# Fitting a nanobody to TCHQD

The surface this nanobody covers on its target, the glutathione S-transferase TCHQD of Arabidopsis thaliana, is mostly helical, with some strand and loop. Acidic side chains and arginines lie there among a few hydrophobic ones.

Target sequence: MQLYHHPYSIDSQRVRLALEEKGIDYTSYHVNPITGKHMDPSFFRMNPNAKLPVFRNGSHIILDTIEIIEYLERIAEVSSGIEDATFNREVVEWMRKIREWESKLFTLAHIPDNRRLYVSKFLRMVVIARMAESPDLASAYHRKLREAYDTEDKLKDPGALRRSKDHLLRLLDEVETKLEGTTYLAGNEFSMADVMLIPVLARLSLLDLEEEYISSRKNLAEYWALVRRRPSYKKVIGRYFNGWRKYATLVKTWMFVRVRSLLRKY

Starting nanobody: QVQLQESGGGLVQPGGSLRLSCAASGFTFSRYAMSWVRQAPGEGREWVSSISGSGGSTYYADSVKGRFTIARDNVKNTLYLLMDSLKSDDTAVYYCARDYRYSGSYDEYFDYWGQGTQVTVSS

Modelled complex:
Amino acid sequence: MQLYHHPYSIDSQRVRLALEEKGIDYTSYHVNPITGKHMDPSFFRMNPNAKLPVFRNGSHIILDTIEIIEYLERIAEVSSGIEDATFNREVVEWMRKIREWESKLFTLAHIPDNRRLYVSKFLRMVVIARMAESPDLASAYHRKLREAYDTEDKLKDPGALRRSKDHLLRLLDEVETKLEGTTYLAGNEFSMADVMLIPVLARLSLLDLEEEYISSRKNLAEYWALVRRRPSYKKVIGRYFNGWRKYATLVKTWMFVRVRSLLRKY
Amino acid sequence: QVQLQESGGGLVQPGGSLRLSCAASGFTFSRYAMSWVRQAPGEGREWVSSISGSGGSTYYADSVKGRFTIARDNVKNTLYLLMDSLKSDDTAVYYCARDYRYSGSYDEYFDYWGQGTQVTVSS
Repeated sequence: MQLYHHPYSIDSQRVRLALEEKGIDYTSYHVNPITGKHMDPSFFRMNPNAKLPVFRNGSHIILDTIEIIEYLERIAEVSSGIEDATFNREVVEWMRKIREWESKLFTLAHIPDNRRLYVSKFLRMVVIARMAESPDLASAYHRKLREAYDTEDKLKDPGALRRSKDHLLRLLDEVETKLEGTTYLAGNEFSMADVMLIPVLARLSLLDLEEEYISSRKNLAEYWALVRRRPSYKKVIGRYFNGWRKYATLVKTWMFVRVRSLLRKY
Repeated sequence: QVQLQESGGGLVQPGGSLRLSCAASGFTFSRYAMSWVRQAPGEGREWVSSISGSGGSTYYADSVKGRFTIARDNVKNTLYLLMDSLKSDDTAVYYCARDYRYSGSYDEYFDYWGQGTQVTVSS
């Protein structure tokens, strides 16, 4: 089983948390989307939406996060012969609800404009170069270029940003209320609903927004402290959020982008 | 107001082929796994096949593996079941079902069902 992902991608973290909690072995391939490597023609042919993660088992490719998790649930059940009673309708409803919040717009709104625009320009130039190199994929690359411009337009729209924030606040209020009666999101046992939520909370922590969104909610704050103690969290998220790995990734990514821009080698 | 409408059933000889269709409306089709379930006369319901919302993952019961192909068209909101090498044992009412689990495979996870279409395989 192969996973193409990045350690700081929310959906990548969701799939990796599921794999670790189920004890499933896999081969990890890092693909950094800020460097434009997810737009390389070989990867793009496998995944024309150029989104992470990409799960592969032989010739079978799964692109949707929830579909990947459901596949992993089935494998774990077949391997053990035991149906997981914690994977039920409530879990699936929470997973769908949490996925509906768009983390990309929210994340980009919290990055300084000059840094964001520099990376955006670099990525647009990468797409243009790939269109020239691979004419058979040109229409798909053109769609990605249009999506990049659409995202920049949404970032200029205060209504879109407000709606994204209001959506998150409503989601966290629902979670806060649910956690009043349960240890975990879908009951008193850890489930795939928690796997979907934890990377959202980790993203808020990465953006230095814990106080505003997490600490202000008593039950959510207790939950956040609890889930960070899990071995899966430490391996998938905590390891990459501590100093040297975060710093090294940032430096390597910025050096790659800057050198490639200066050399005009996209 | 979720609606599922099956079509394409009929009478066919052993070894023959049929294509079943299921028109879906009232929900975002591409966000849900879909399944085919069949019920032979006097028997319980038997899961046949499932397909993920994107169409990237397909699953088959052992009794139909290699003979049946599930497919979906998320533009036309239509689910398909291509049935080849039909046997008398395949005689049943075939139902289209929405699976609230994204990969599907368990009867207890189906929240909406179609009216069914009759498939009869007789010599």

All structures and binding outcomes here come from a predictive model, and none is measured. Numbering runs sequentially along each chain, with no antibody scheme, and residues belong to the binder unless marked as the target's. Each mutant is compared with the working design, the best so far. At first this is the starting nanobody, which the model cannot place reliably on the target.

## R31S and Y102W

Q: What comes of a serine in CDR1 and a larger ring in CDR3?

A: The predicted effect is neutral. Removing the charge of Arg31 while enlarging Tyr102 leaves the binder without a defined position, and neither substitution is kept.

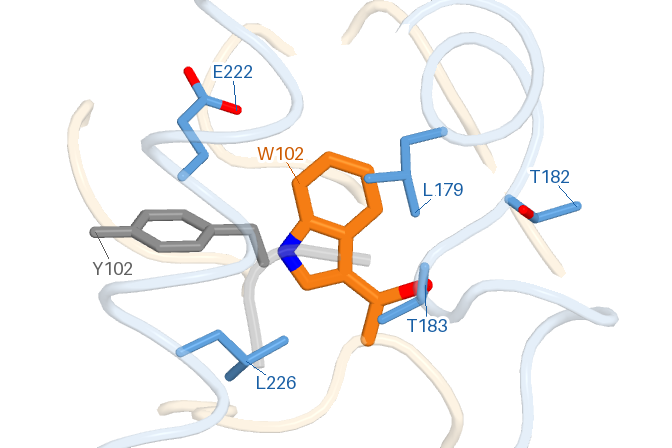
Y102W with the previous binder superposed, showing the old side chain in gray, the new in orange, and target Leu179, Glu222 and Leu226 in blue. Dashes in these pictures mark polar contacts in a single prediction; a bond that most other predictions lack is treated as absent in the text.

## R31S and Y109W

Q: What if the tryptophan replaces Tyr109, further along CDR3?

A: By the model, binding is no more likely. Placement stays uncertain, and the working design stands.

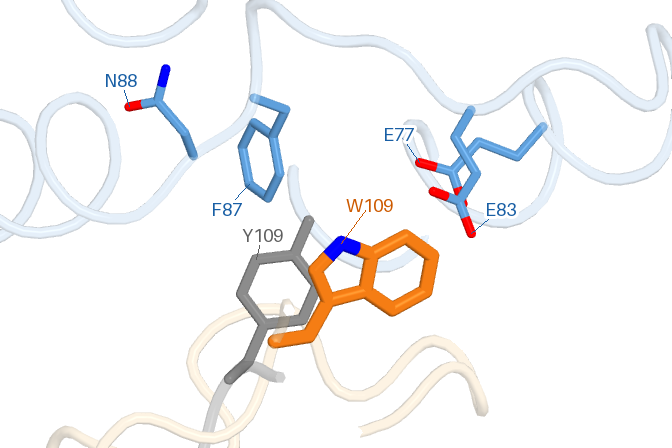
Y109W with target Glu77, Glu83 and Phe87.

## R31S and Y100F

Q: What if Ser31 is paired with removing the hydroxyl of CDR3's Tyr100?

A: The prediction is just as poor. There are no dependable contacts to interpret, and the mutant is dropped.

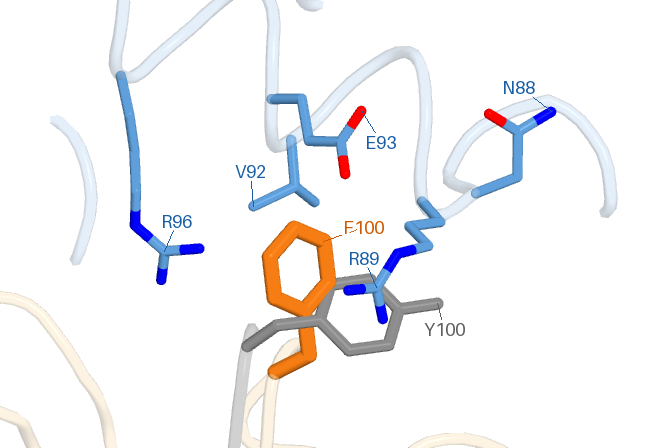
Y100F with target Arg89, Val92 and Glu93.

## R31S and G104P

Q: How does Ser31 fare alongside a rigid proline in CDR3?

A: The predicted effect is again neutral, although this mutant becomes the working design. It still has no settled position, so contacts cannot explain the choice.

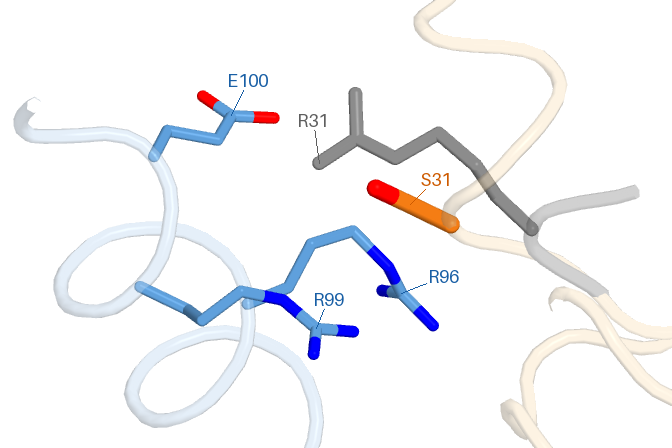
R31S with target Arg96, Arg99 and Glu100.

## P104G, D107K and E108P

Q: What happens when CDR3 regains its glycine and trades two acids for lysine and proline?

A: The model sees no difference. A more positive loop is not enough to locate the binder, and the substitutions are discarded.

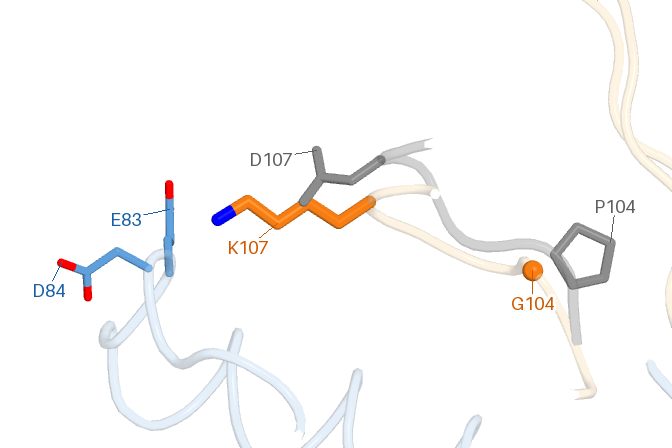
D107K and P104G with target Glu83 and Asp84.

## P104G, S105D and D107K

Q: What if Gly104 and Lys107 come with an aspartate at 105?

A: The predicted effect is positive, and all three are carried forward. The binder now takes a defined position, with Asp105 forming a salt bridge to target Arg74. Gly104 and Lys107 make no lasting contact. Reaching that arginine plausibly helps, though S105D is not tested alone.

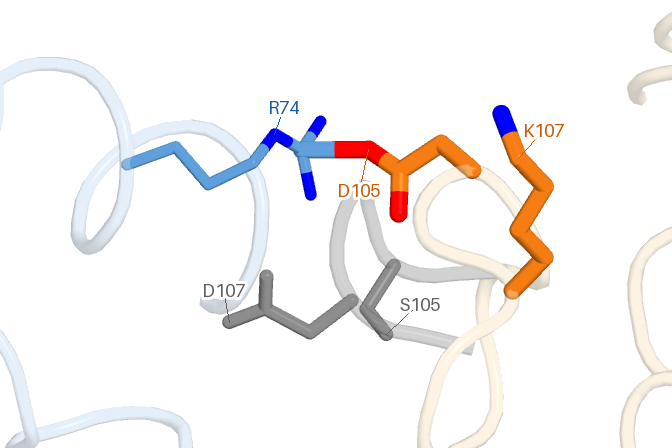
S105D and D107K with target Arg74, the previous binder superposed.

## G53S, D105S and K107D

Q: What follows from adding a CDR2 serine while restoring Ser105 and Asp107?

A: This mutant is far less likely to bind, by the model, and is rejected. The bridge from Asp105 to target Arg74 goes, as does reliable placement. Gly53 and Lys107 have no regular partner to lose, so suspicion falls on the short Ser105, although an acid at 107 may also suit this glutamate-rich surface poorly.

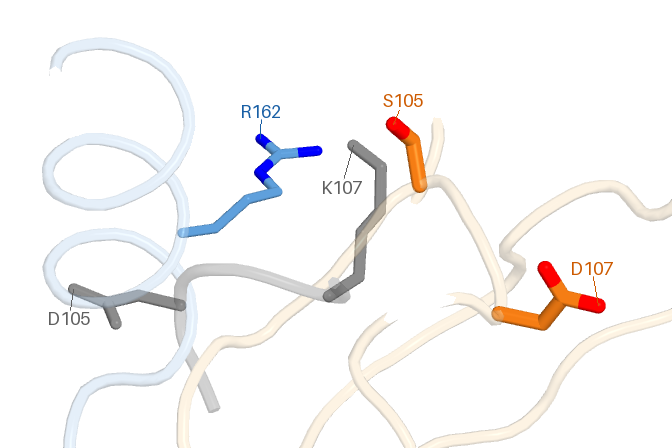
D105S and K107D with target Arg162, the previous binder superposed.

## Y102R, S103L and Y109V

Q: How does CDR3 respond to arginine, leucine and valine at these positions?

A: The predicted effect is strongly negative. In the working design, which stays, Tyr102 hydrogen-bonds to target Asp64 and lies against target Ile66, Glu67 and Arg99. Ser103 hydrogen-bonds to target Glu70, and Tyr109 rests on target Phe87. Losing both rings and the serine hydroxyl may be why the mutant finds no stable position.

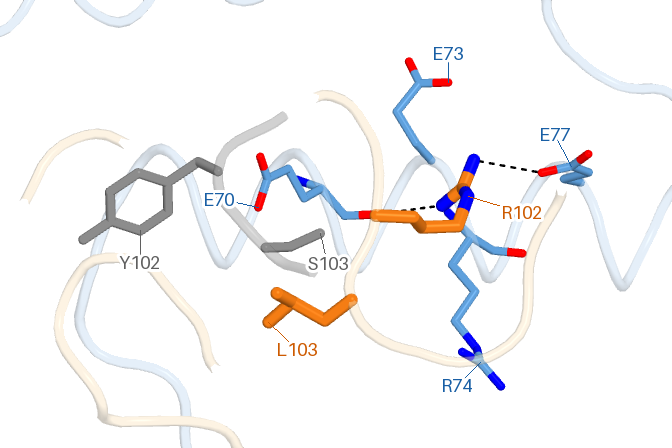
Y102R and S103L with target Glu70, Glu73 and Arg74, the previous binder superposed.

## D105S, Y106W and K107D

Q: What if Ser105 and Asp107 flank a tryptophan?

A: The model rates binding less likely, so the working design holds. Asp105 and Tyr106 both engage target Arg74, by charge and by packing. The mutant cannot be placed reliably, suggesting that a larger ring at 106 does not offset the changes beside it.

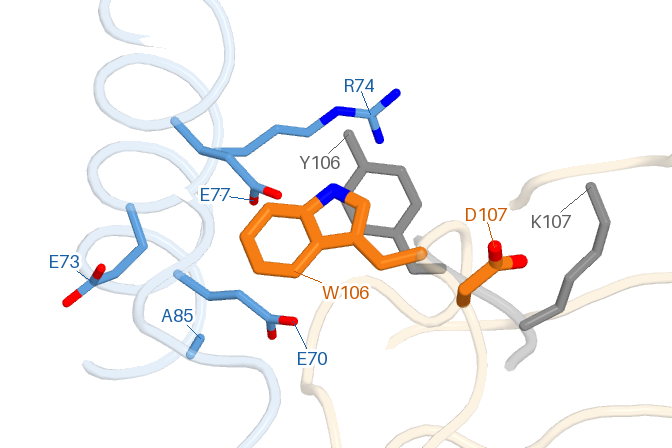
Y106W and K107D with target Glu73, Arg74 and Glu77.

## Y32W, S52H, Y100W, Y102H and Y106Q

Q: What results from altering all three CDRs together?

A: Predicted binding becomes far less likely, and nothing is kept. Every replaced residue has a partner: Tyr32 meets target Arg96, Ser52 bonds to target Glu67, Tyr100 to target Glu93 and Tyr102 to target Asp64, while Tyr106 leans on target Arg74. Placement becomes uncertain, but no single substitution can be blamed.

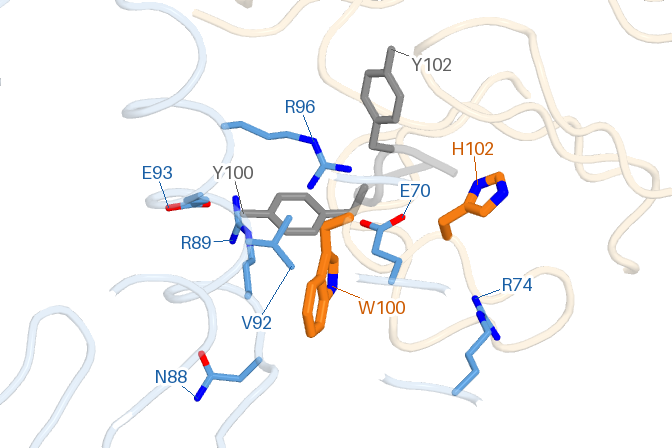
Y100W and Y102H with target Glu70, Val92, Glu93 and Arg96.

## S31D, G53S, D105W, E108P and Y112S

Q: What happens when 105 turns aromatic, 31 turns acidic, and two serines and a proline enter?

A: The predicted effect is positive, making this the working design. Trp105 exchanges the salt bridge for packing against target Tyr71 and Arg74, so an acid is not essential there. Ser53 and the backbone of Ser54 gain hydrogen bonds to target Glu67 as Ser57 loses its own. Tyr102 leaves target Asp64 and gains packing with target Arg96.

Pro108 and Ser112 stay off the target. Asp31 may be a cost, since it sits near target Glu100, a like charge, and loses the backbone bond to target Arg96.

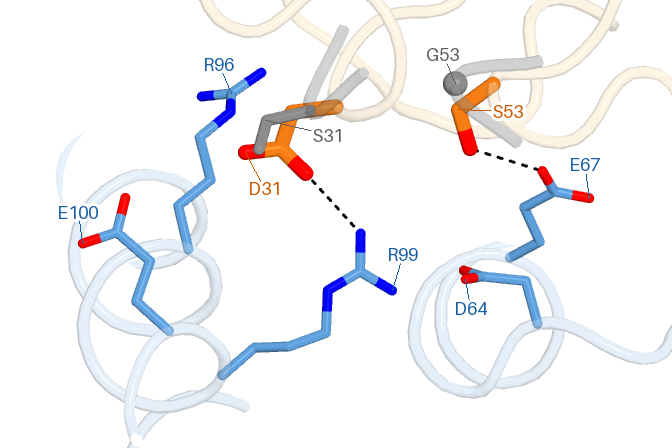
S31D and G53S with target Glu67, Arg96 and Glu100.

## Y32D, S54Y, S57H, R101M and Y102M

Q: How do an acid in CDR1, bulkier CDR2 residues and two CDR3 methionines fare?

A: By the model, the mutant is much less likely to bind, and it is set aside. It lacks the Tyr32 and Tyr102 rings that press on target Arg96, the Ser54 side chain that bonds to target Glu67, and Arg101, which meets target Phe87. Any of these losses could account for its undefined position.

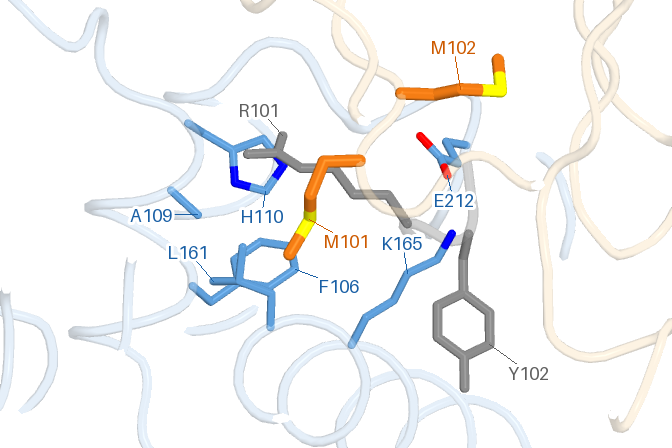
Y102M and R101M with target Phe106, His110 and Leu161, the previous binder superposed.

## D31Y, S57Y, Y100L and Y106Q

Q: What if CDR1 and CDR2 gain tyrosines while CDR3 gives up two?

A: The predicted effect is large and negative, leaving the working design unchanged. There, Tyr100 lies against target Phe87, Arg89 and Val92, while Tyr106 covers target Arg74 and bonds to target Glu77. The mutant has no clear placement, perhaps because leucine and glutamine lack broad, flat faces, though the added tyrosines could also interfere.

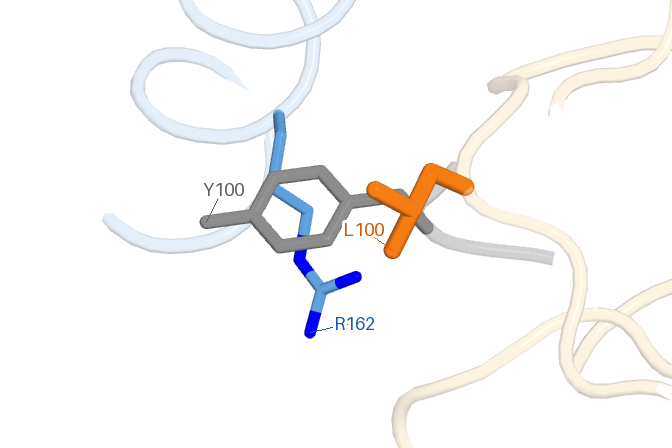
Y100L with target Arg162, the previous binder superposed.

## D31S, S35N, R98K, Y100W and K107R

Q: What comes of restoring Ser31, adding Asn35, enlarging the ring at 100 and swapping two basic residues?

A: Binding is more likely, by the model, and the set is adopted. Ser31 regains its backbone bond to target Arg96 and removes the acid near target Glu100. Arg107 forms a salt bridge with target Glu77. Trp100 fits against target Asn88, Arg89 and Val92, without tyrosine's bond to target Glu93.

Asn35 and Lys98 have no persistent partners, and Ser103 loses a bond to target Glu70. The gains apparently outweigh the losses.

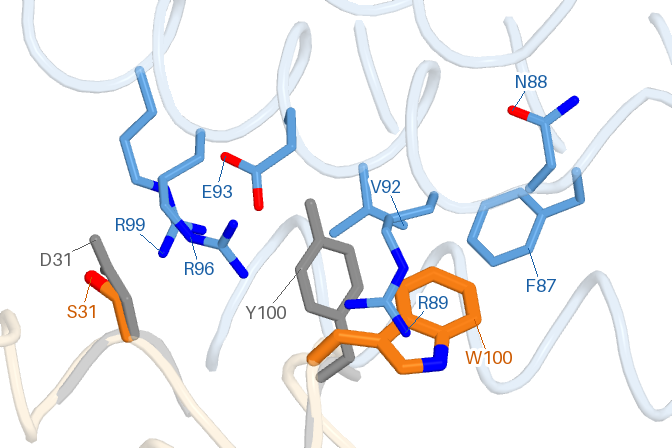
Y100W and D31S with target Asn88, Arg89, Val92 and Arg96.

## W100Y, R101Y and D111E

Q: What do tyrosines at 100 and 101 and a longer acid at 111 do?

A: Their predicted effect is sharply negative, and they are not retained. Placement turns unreliable. In the working design, Arg101 lies against target Glu70 and Asp111 forms a salt bridge with target Arg89. Because Tyr100 is tolerated earlier, the lost charge at 101 or the altered reach at 111 seems the likelier cause.

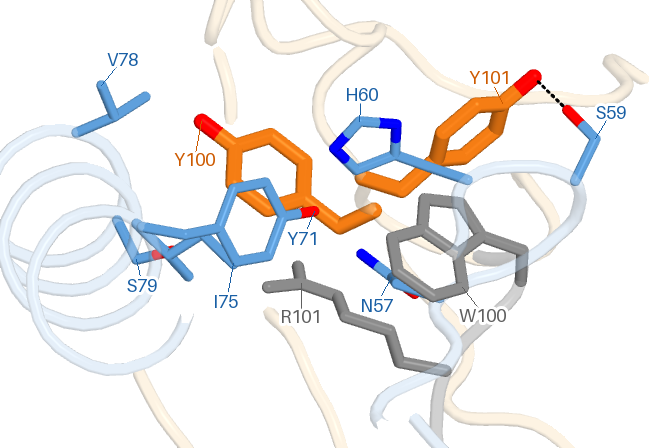
W100Y and R101Y with target His60, Tyr71 and Ile75, the previous binder superposed.

## K98R, W105Y, Y106W and R107K

Q: What if the neighbouring rings trade places and both basic residues revert?

A: The model finds binding more likely, and this becomes the working design. Tyr105 hydrogen-bonds to target Arg74 while packing against it, and Trp106 spans target Glu70 and Arg74. Lys107 pairs with target Glu77 and Glu83. Asp111 adds packing with target Arg89, though Arg98 brings a like charge near that residue. A closer fit around the target's Arg74 may contribute.

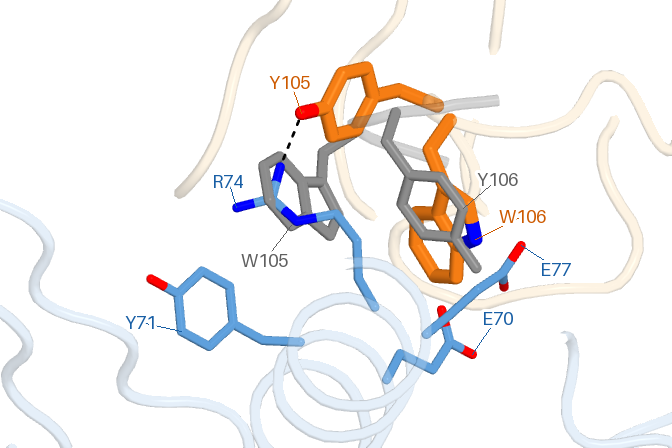
Y106W and W105Y with target Glu70, Tyr71, Arg74 and Glu77.

## S50T and G104S

Q: How do small enlargements in CDR2 and CDR3 play out?

A: The predicted effect is probably negative, so the pair is left behind. Neither new residue holds a contact. Elsewhere, Ser52 stops packing against target Glu67, as does Arg101 against target Glu70. Tyr105 gains packing with target Glu70 and Tyr71, and its bond to target Arg74 becomes a backbone one. These mixed shifts give no clear cause.

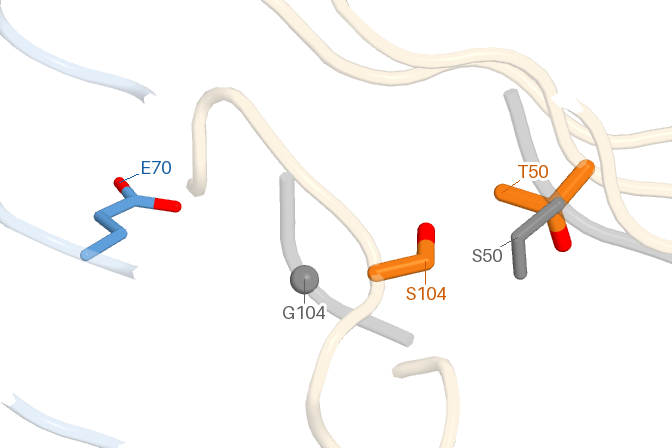
G104S and S50T with target Glu70.

## G104S and Y109E

Q: What if Ser104 comes with a glutamate at 109?

A: The predicted effect is positive, and both are kept. Neither holds on to the target, and the bond from Tyr109 to target Glu83 disappears, along with the bridge from Lys107 to target Glu77. Tyr105 and Ser52 shift as in the previous mutant, but Arg101 stays against target Glu70. The contacts do not readily explain the gain.

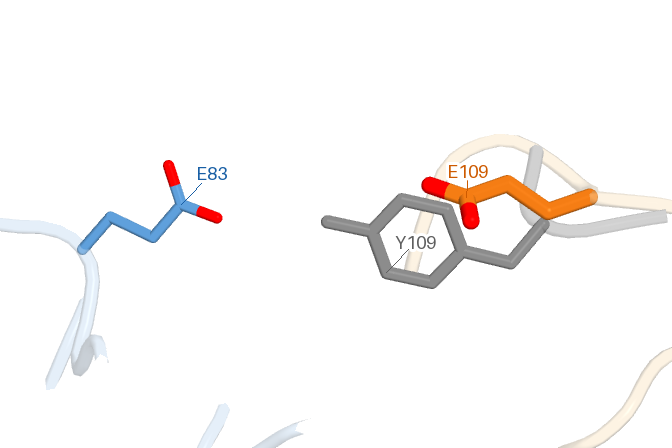
Y109E with target Glu83.

## The resulting design

This last mutant is the best overall and, by the model, far more likely to bind than the starting nanobody.

Final sequence: QVQLQESGGGLVQPGGSLRLSCAASGFTFSSYAMNWVRQAPGEGREWVSSISSSGGSTYYADSVKGRFTIARDNVKNTLYLLMDSLKSDDTAVYYCARDWRYSSYWKPEFDSWGQGTQVTVSS

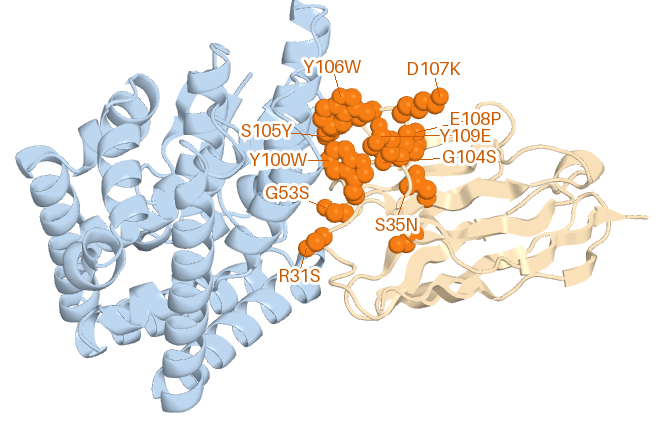
The whole final complex, with the target pale blue, the binder pale orange and side chains that differ from the start as orange spheres.

## What TCHQD wants from a binder

The predictions favor an aromatic CDR3 spread across the target's charged helices. Tryptophan or tyrosine at 100 covers target Arg89 and Val92, while Tyr102 meets target Ile66, Val92 and Arg96. Rings at 105 and 106 lie against target Arg74, with Tyr105 and Trp106 in the best design.

Small hydroxyl side chains supply hydrogen bonds, from Ser52, Ser53 and Ser54 to target Glu67 and from Ser103 to target Glu70. Ser31 and Tyr32 hold target Arg96, Arg101 rests on target Glu70, and Asp111 pairs with target Arg89.

The predictions disfavor combinations that replace the large rings at 100, 102 or 106 with smaller or nonaromatic groups, put bulk in place of the bonding serines, restore Ser105 with Asp107, or alter Arg101 and Asp111 together. Since every mutant carries several substitutions, these preferences are inferences from groups of changes.